# A nanobody against ribosomal protein bL21c

The target is large ribosomal subunit protein bL21c from Guillardia theta: MKYAIIEASGKQFWVEPGRFYDFNSLNVEPGDKIALTRVLLINDNGNITVGKPCLDNVKVEATVLGHLRGQKVTVYKMQPKKKTRKKQGHRTNLTRLLIDNIIN

The starting nanobody, numbered sequentially along its chain, is: DVQLVESGGGLVQAGGSLRLSCAASGFTFRSYTMYWGRQAPGKGREWVSGITNKKGTTAYASSVKGRFTISRDNAKNTLYLQMNNLKPEDTALYYCAKMGDYYDDGDYWGQGTQVTVSS

Backbone model:
């Protein structure tokens, strides 16, 4: 079993090759091949290596699948006695990446 | 209005081949990333392969890489999956999916076509 923990946009992702994950929006196009280089930890068939904070010689290769929006988030409640604008759910812009390979 | 209709499944011996098709309607097919997923009995859904809308870049799950080939025909609004060297582990309900965009509430899925690989 091979996996990595990466950092992107202040979040950590536990990623495996052959799976896709939704990241905060990136300035990329569908079909682009990119590398994620902020790798904090890798497990290579039980051999765990931890970065301090990052592993310099490890990269995670990914293919951009496209852009989408995340789930809606309600930021405040309705106040029935007041004539206020109801805040609609906020949806985060995301980029879906397929993890092709972990290169160590 | 989005409709995805899969076909081409069936029973095949290990080592054999099948070609799945997905007829799409109700949206501008060429504008969306499309993908195949599968669900084996007693397991969760597994992403199998995808093909992007702009560059036509293909991607594959590690379990099928080298054996499966995804393609699309934008003139016919059809997504394909050529499956070679089939294994009993490939037995699953295979479904076609349209990746959502900024305006959708997620991805859209077909009903699926059954693929059964016997030893």

All structures and outcomes described here are computed predictions that no measurement has verified.

Design 1. Changing binder asparagine 53 to tyrosine in CDR2 and aspartate 105 to glycine in CDR3 improves predicted binding. Tyr53 rests against target Pro30, which asparagine only grazes. Gly105 gives up a salt bridge to target Arg91 and just brushes Leu68 and Arg69. The ring's packing may outweigh that loss, but neither change is tested alone. Both carry forward.

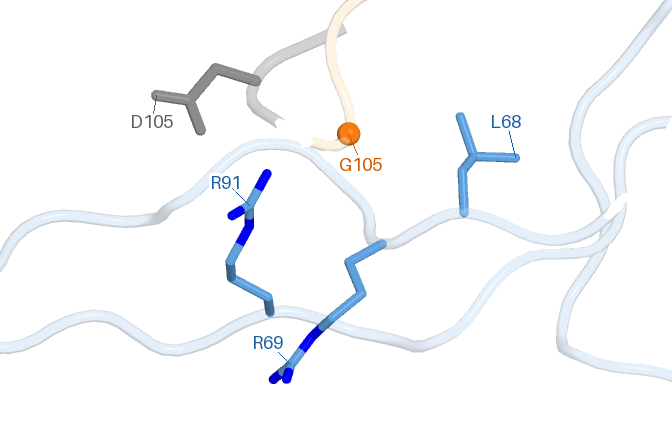
Aspartate 105 (gray, overlaid on the new pose) to glycine (orange), with target Leu68, Arg69 and Arg91 in blue. Here and below, any dashes link polar atoms that lie close in one sampled model; some don't hold up in repeat predictions, and the text doesn't count them.

Design 2. With aspartate 104 changed to proline in CDR3, the design ranks higher. Aspartate has no stable partner, whereas proline lies against target Gln71. Binder Tyr35 and Tyr103 gain contacts with target Leu65 and Leu68, respectively, and binder Tyr102 trades target His67 and Asn93 for Arg91. Proline's constrained backbone may favor a loop shape that fits. It is kept.

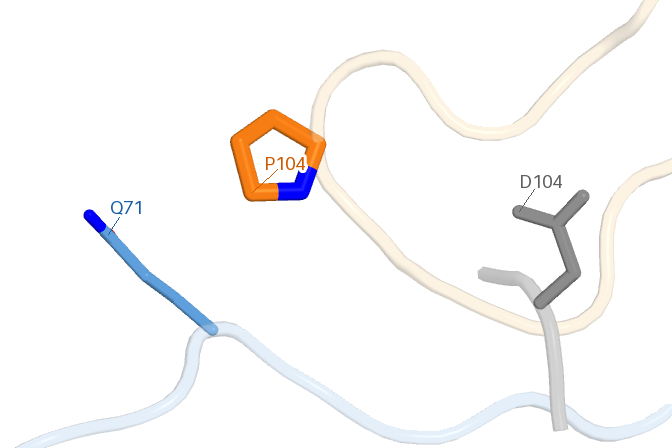
Aspartate 104 to proline beside target Gln71, with the old binder overlaid on the new pose.

Design 3. Changing tyrosine 102 to lysine in CDR3 leaves predicted binding essentially unchanged. Tyrosine packs against target Arg69 and Arg91, while lysine only skims Leu68 and Arg69, so the ring's contacts appear dispensable. Tyrosine stays.

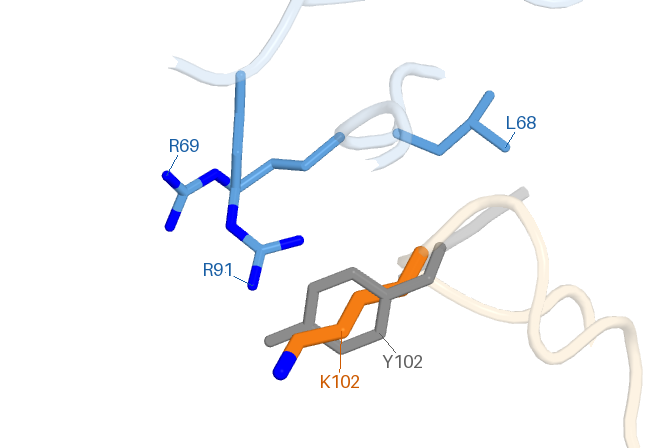
Tyrosine 102 to lysine, with target Leu68, Arg69 and Arg91.

Design 4. Tyrosine 53 to asparagine in CDR2, together with methionine 99 to serine in CDR3, greatly reduces predicted binding. Beforehand, Tyr53 meets target Pro30 and Met99 spans target Leu65, Gly66, Leu68 and Arg96; afterward, the binder cannot be placed reliably. Serine may be too short and polar for that patch, though the reversal at 53 could also contribute. Neither is kept.

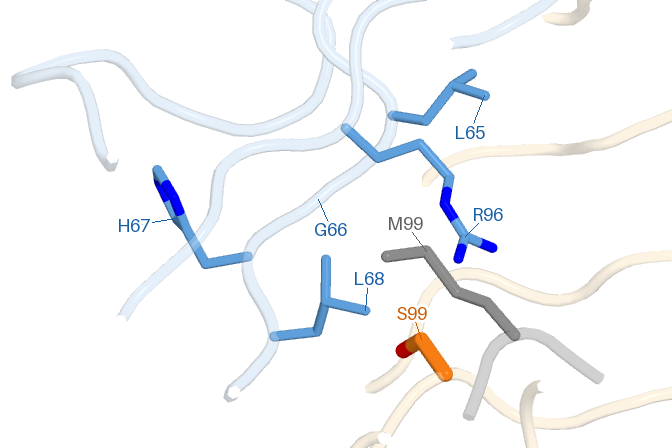
Methionine 99 to serine, with target Leu65 through Leu68 and Arg96.

Design 5. After aspartate 107 is changed to glutamate in CDR3, the design ranks about the same. Both acids form a salt bridge with target Arg96, and the extra reach seems to add nothing. Aspartate remains.

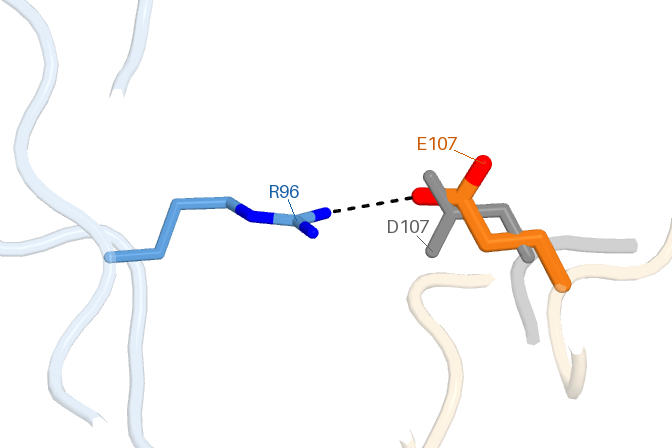
Aspartate 107 to glutamate beside target Arg96.

Design 6. Tyrosine 102 to arginine in CDR3 is predicted to bind about as well as the best design so far. Arginine still contacts target Arg91 but brings positive charge near both it and Arg69, and binder Met99 loses target Leu68. The contacts do not explain why this costs so little. Tyrosine is retained.

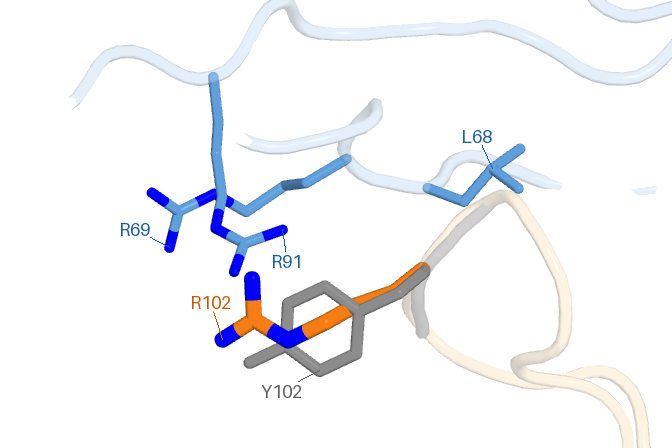
Tyrosine 102 to arginine, with target Leu68, Arg69 and Arg91.

Design 7. Two CDR2 changes, lysine 55 to arginine and threonine 57 to asparagine, reduce predicted binding. Arg55 preserves the salt bridge to target Asp32 but lacks lysine's packing against Gly31. Asn57, like threonine, touches target Gly31 and hydrogen-bonds to its backbone. The lost packing may matter, but either change could be responsible, and both are dropped.

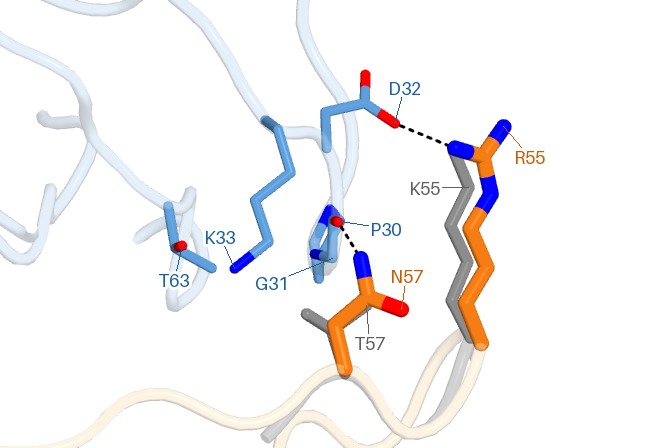
Lysine 55 to arginine and threonine 57 to asparagine, near target Gly31 and Asp32.

Design 8. With threonine 33 changed to methionine in CDR1 and threonine 52 to alanine in CDR2, the design ranks far lower. Thr33 touches target Leu65 and hydrogen-bonds to its backbone, while Thr52 nestles against target Pro30, Gly31 and Leu65. No dependable arrangement emerges for the replacements. Methionine lacks the hydroxyl and alanine fills less space, so either could hurt. Both threonines stay.

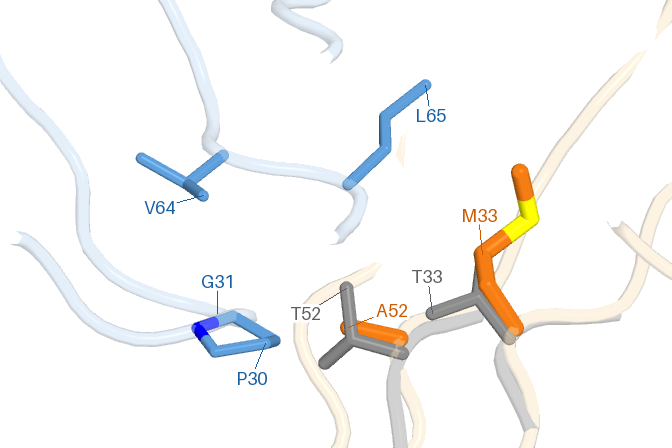
Threonine 33 to methionine and threonine 52 to alanine, with target Pro30, Gly31, Val64 and Leu65.

Design 9. Changing threonine 33 to asparagine in CDR1 sharply reduces predicted binding. The hydrogen bond to target Leu65 survives, but the packing against it does not. Binder Tyr35 loses target Leu65 and its hydrogen bond to Arg96, and binder Ala59 loses target Leu98, although binder Tyr103 gains target Asp22. The hydrogen bond alone seems insufficient; threonine's compact shape may let its neighbors settle. The change is discarded.

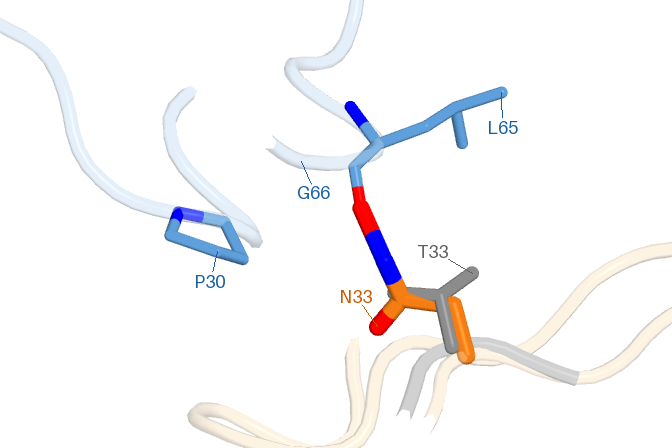
Threonine 33 to asparagine, with target Pro30, Leu65 and Gly66.

Design 10. Threonine 57 to asparagine in CDR2, paired with tyrosine 102 to glycine in CDR3, is predicted to bind much worse. Asn57 maintains the contacts with target Gly31, but Gly102 only grazes target Leu68 and Arg69. Binder Thr52, Lys55 and Ala59 lose packing against target Leu65, Gly31 and Leu98, respectively. Glycine may loosen the loop in a way lysine and arginine do not, though asparagine may share the blame. Neither carries forward.

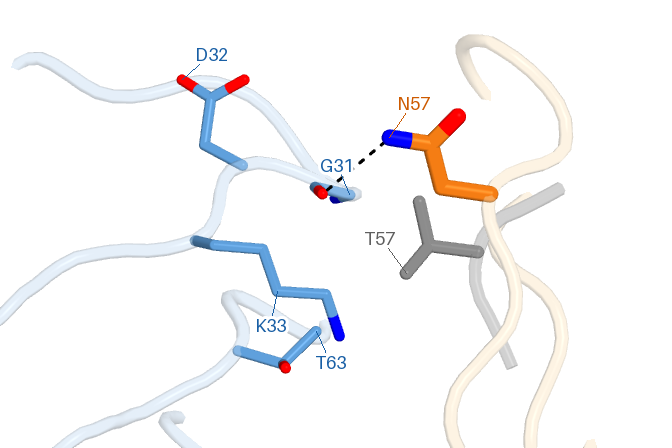
Threonine 57 to asparagine, with target Gly31, Asp32, Lys33 and Thr63.

Design 11. In CDR3, aspartate 101 to isoleucine and proline 104 to leucine give a design that ranks far lower. Asp101 makes a backbone-to-backbone hydrogen bond with target Arg69, and Pro104 meets target Gln71; the new complex is too uncertain to assign contacts. One or both changes may disturb the loop's shape. Both are set aside.

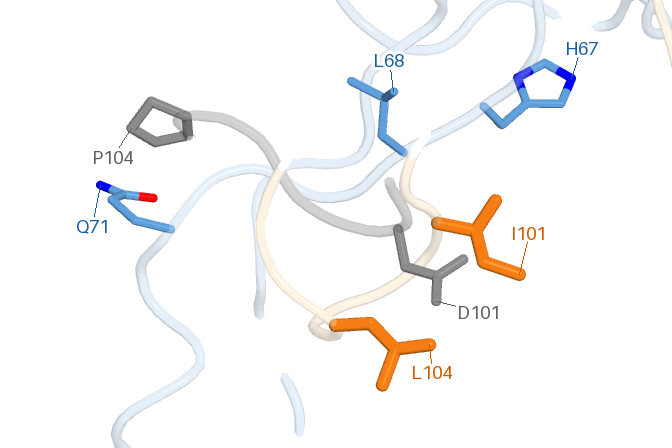
Aspartate 101 to isoleucine and proline 104 to leucine, with target His67, Leu68 and Gln71.

Design 12. When threonine 33 is changed to leucine in CDR1, predicted binding is greatly reduced. The binder has no well-defined placement. Leucine is bulkier and cannot supply threonine's hydrogen bond to target Leu65, which again suggests a site suited to a small polar group. Threonine remains.

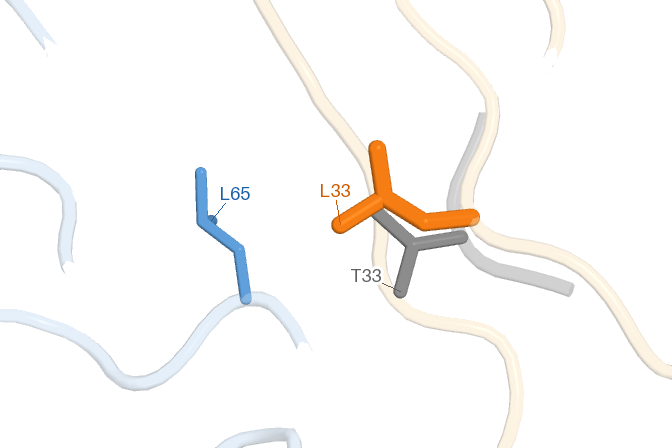
Threonine 33 to leucine beside target Leu65.

Design 13. On its own, proline 104 to leucine in CDR3 ranks far lower. Proline's packing against target Gln71 gives way to glancing contacts with Gln71 and Arg91. Binder Tyr35 loses target Leu65 and Arg96, and binder Met99 loses target Leu68. This change could suffice to explain design 11. Proline stays, and its advantage over both aspartate and leucine points to its ring geometry.

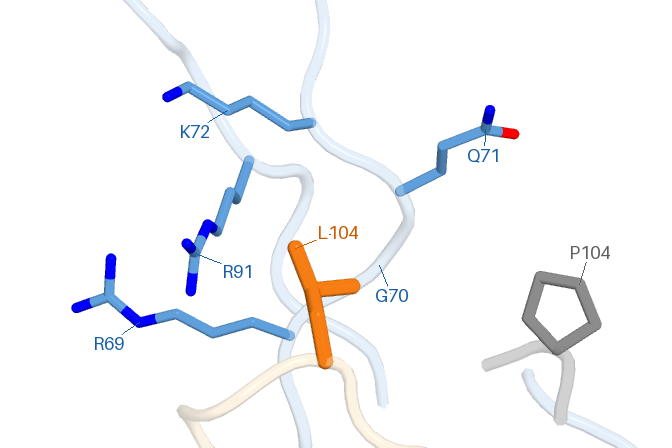
Proline 104 to leucine near target Gln71 and Arg91, with the old binder overlaid on the new pose.

Design 14. Changing methionine 99 to glutamine and tyrosine 103 to tryptophan, both in CDR3, reduces predicted binding. Glutamine only skims target Leu65, Gly66, His67 and Arg96. Trp103 retains contact with target Leu68 and backbone hydrogen bonds to Arg69 and Gln71, but loses Leu94. Binder Thr33 and Tyr35 lose packing on the target's Leu65 and Phe20 patch, while binder Thr57 gains target Thr63. Poorer hydrophobic coverage is a plausible cause, though neither change is isolated. Both are dropped.

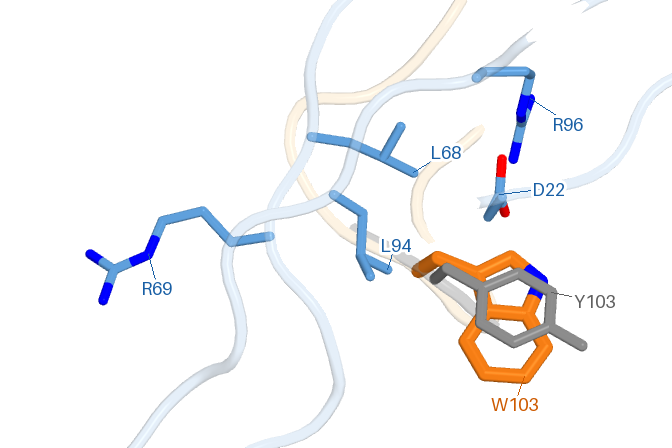
Tyrosine 103 to tryptophan, with target Leu68, Arg69 and Leu94.

Design 15. With alanine 59 changed to phenylalanine in CDR2, the nanobody is predicted to bind better. Alanine reaches only target Leu98, whereas the ring also covers Phe20 and Leu65. Binder framework residue Trp47 gains packing and a hydrogen bond to the backbone of target Gly18. Covering this hydrophobic patch apparently outweighs the packing that binder Thr33 and Tyr35 lose against target Leu65, and binder Tyr103 against target Leu68. This becomes the best design so far.

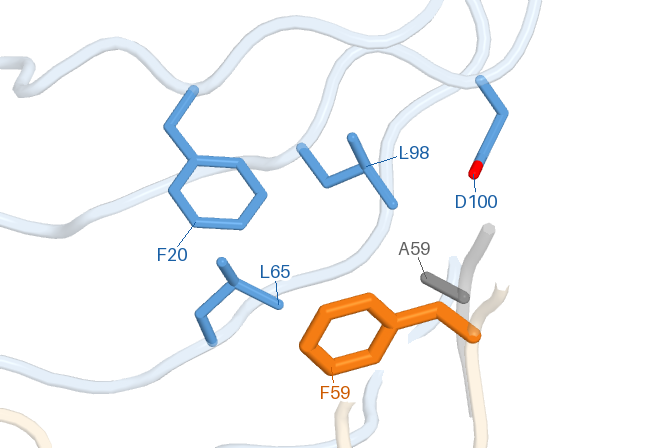
Alanine 59 to phenylalanine, with target Phe20, Leu65 and Leu98.

Design 16. Threonine 33 to aspartate in CDR1 is predicted to bind far worse. Aspartate loses the hydrogen bond and scarcely reaches target Leu65, plausibly because a carboxylate cannot donate a hydrogen bond as a hydroxyl can. Binder Trp47 rearranges its contacts around target Gly18 and Leu65, and target Pro30 meets binder Phe59 instead of Thr52. Threonine is retained.

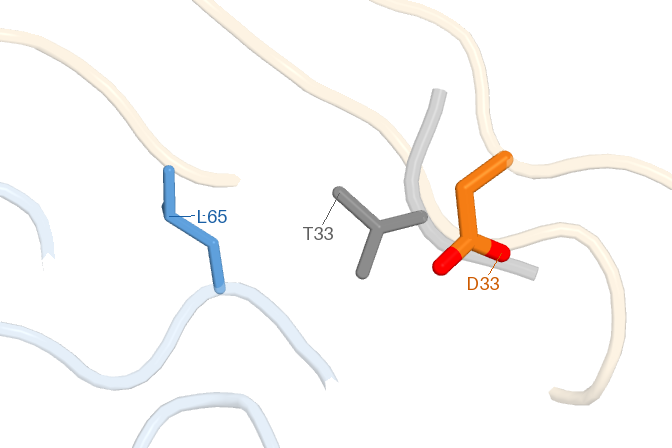
Threonine 33 to aspartate beside target Leu65.

Design 17. Aspartate 107 to glutamate in CDR3, now alongside Phe59, leaves predicted binding about the same. The salt bridge to target Arg96 again persists, suggesting that either chain length serves. Aspartate stays.

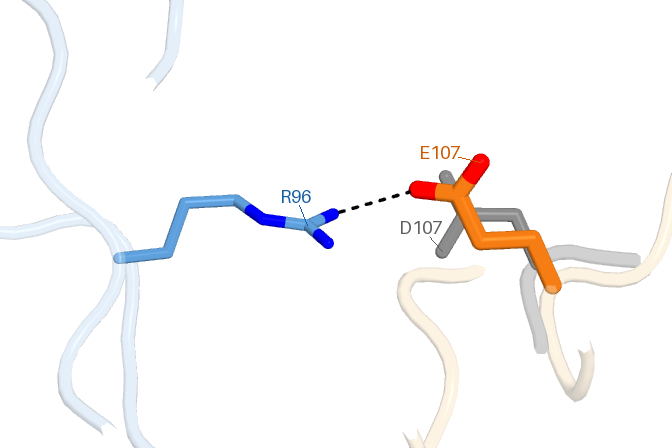
Aspartate 107 to glutamate, with target Arg96.

Design 15 is the best overall. It carries Tyr53, Phe59, Pro104 and Gly105, ranks far higher than the start, and has a confidently predicted interface.

Its sequence is: DVQLVESGGGLVQAGGSLRLSCAASGFTFRSYTMYWGRQAPGKGREWVSGITYKKGTTFYASSVKGRFTISRDNAKNTLYLQMNNLKPEDTALYYCAKMGDYYPGGDYWGQGTQVTVSS

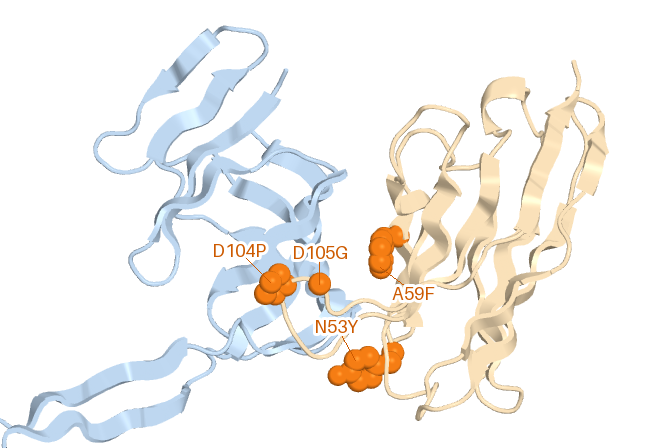
The final complex, with the target pale blue, the binder pale orange and side chains that differ from the start as orange spheres.

The predictions favor a binder that covers the target's hydrophobic patch around Phe20, Leu65, Leu68 and Leu98, with phenylalanine at binder position 59, supported by Trp47 and probably Met99. They favor a compact hydrogen-bond donor, threonine, at 33, and proline at 104, beside the CDR3 backbone that pairs with target Arg69 and Gln71. Binder Tyr53 and Gly105 are supported only as a pair.

Binder Lys54, Lys55 and Asp107 supply opposite charges to target Glu29, Asp32 and Arg96, respectively. Binder position 107 accepts either acid, and 102 accepts tyrosine, lysine or arginine.

The predictions argue against asparagine, leucine or aspartate at binder position 33 and leucine at 104. Less certainly, because these changes come in pairs, they discourage polar replacements at 99, alanine at 52, asparagine at 57 and glycine at 102.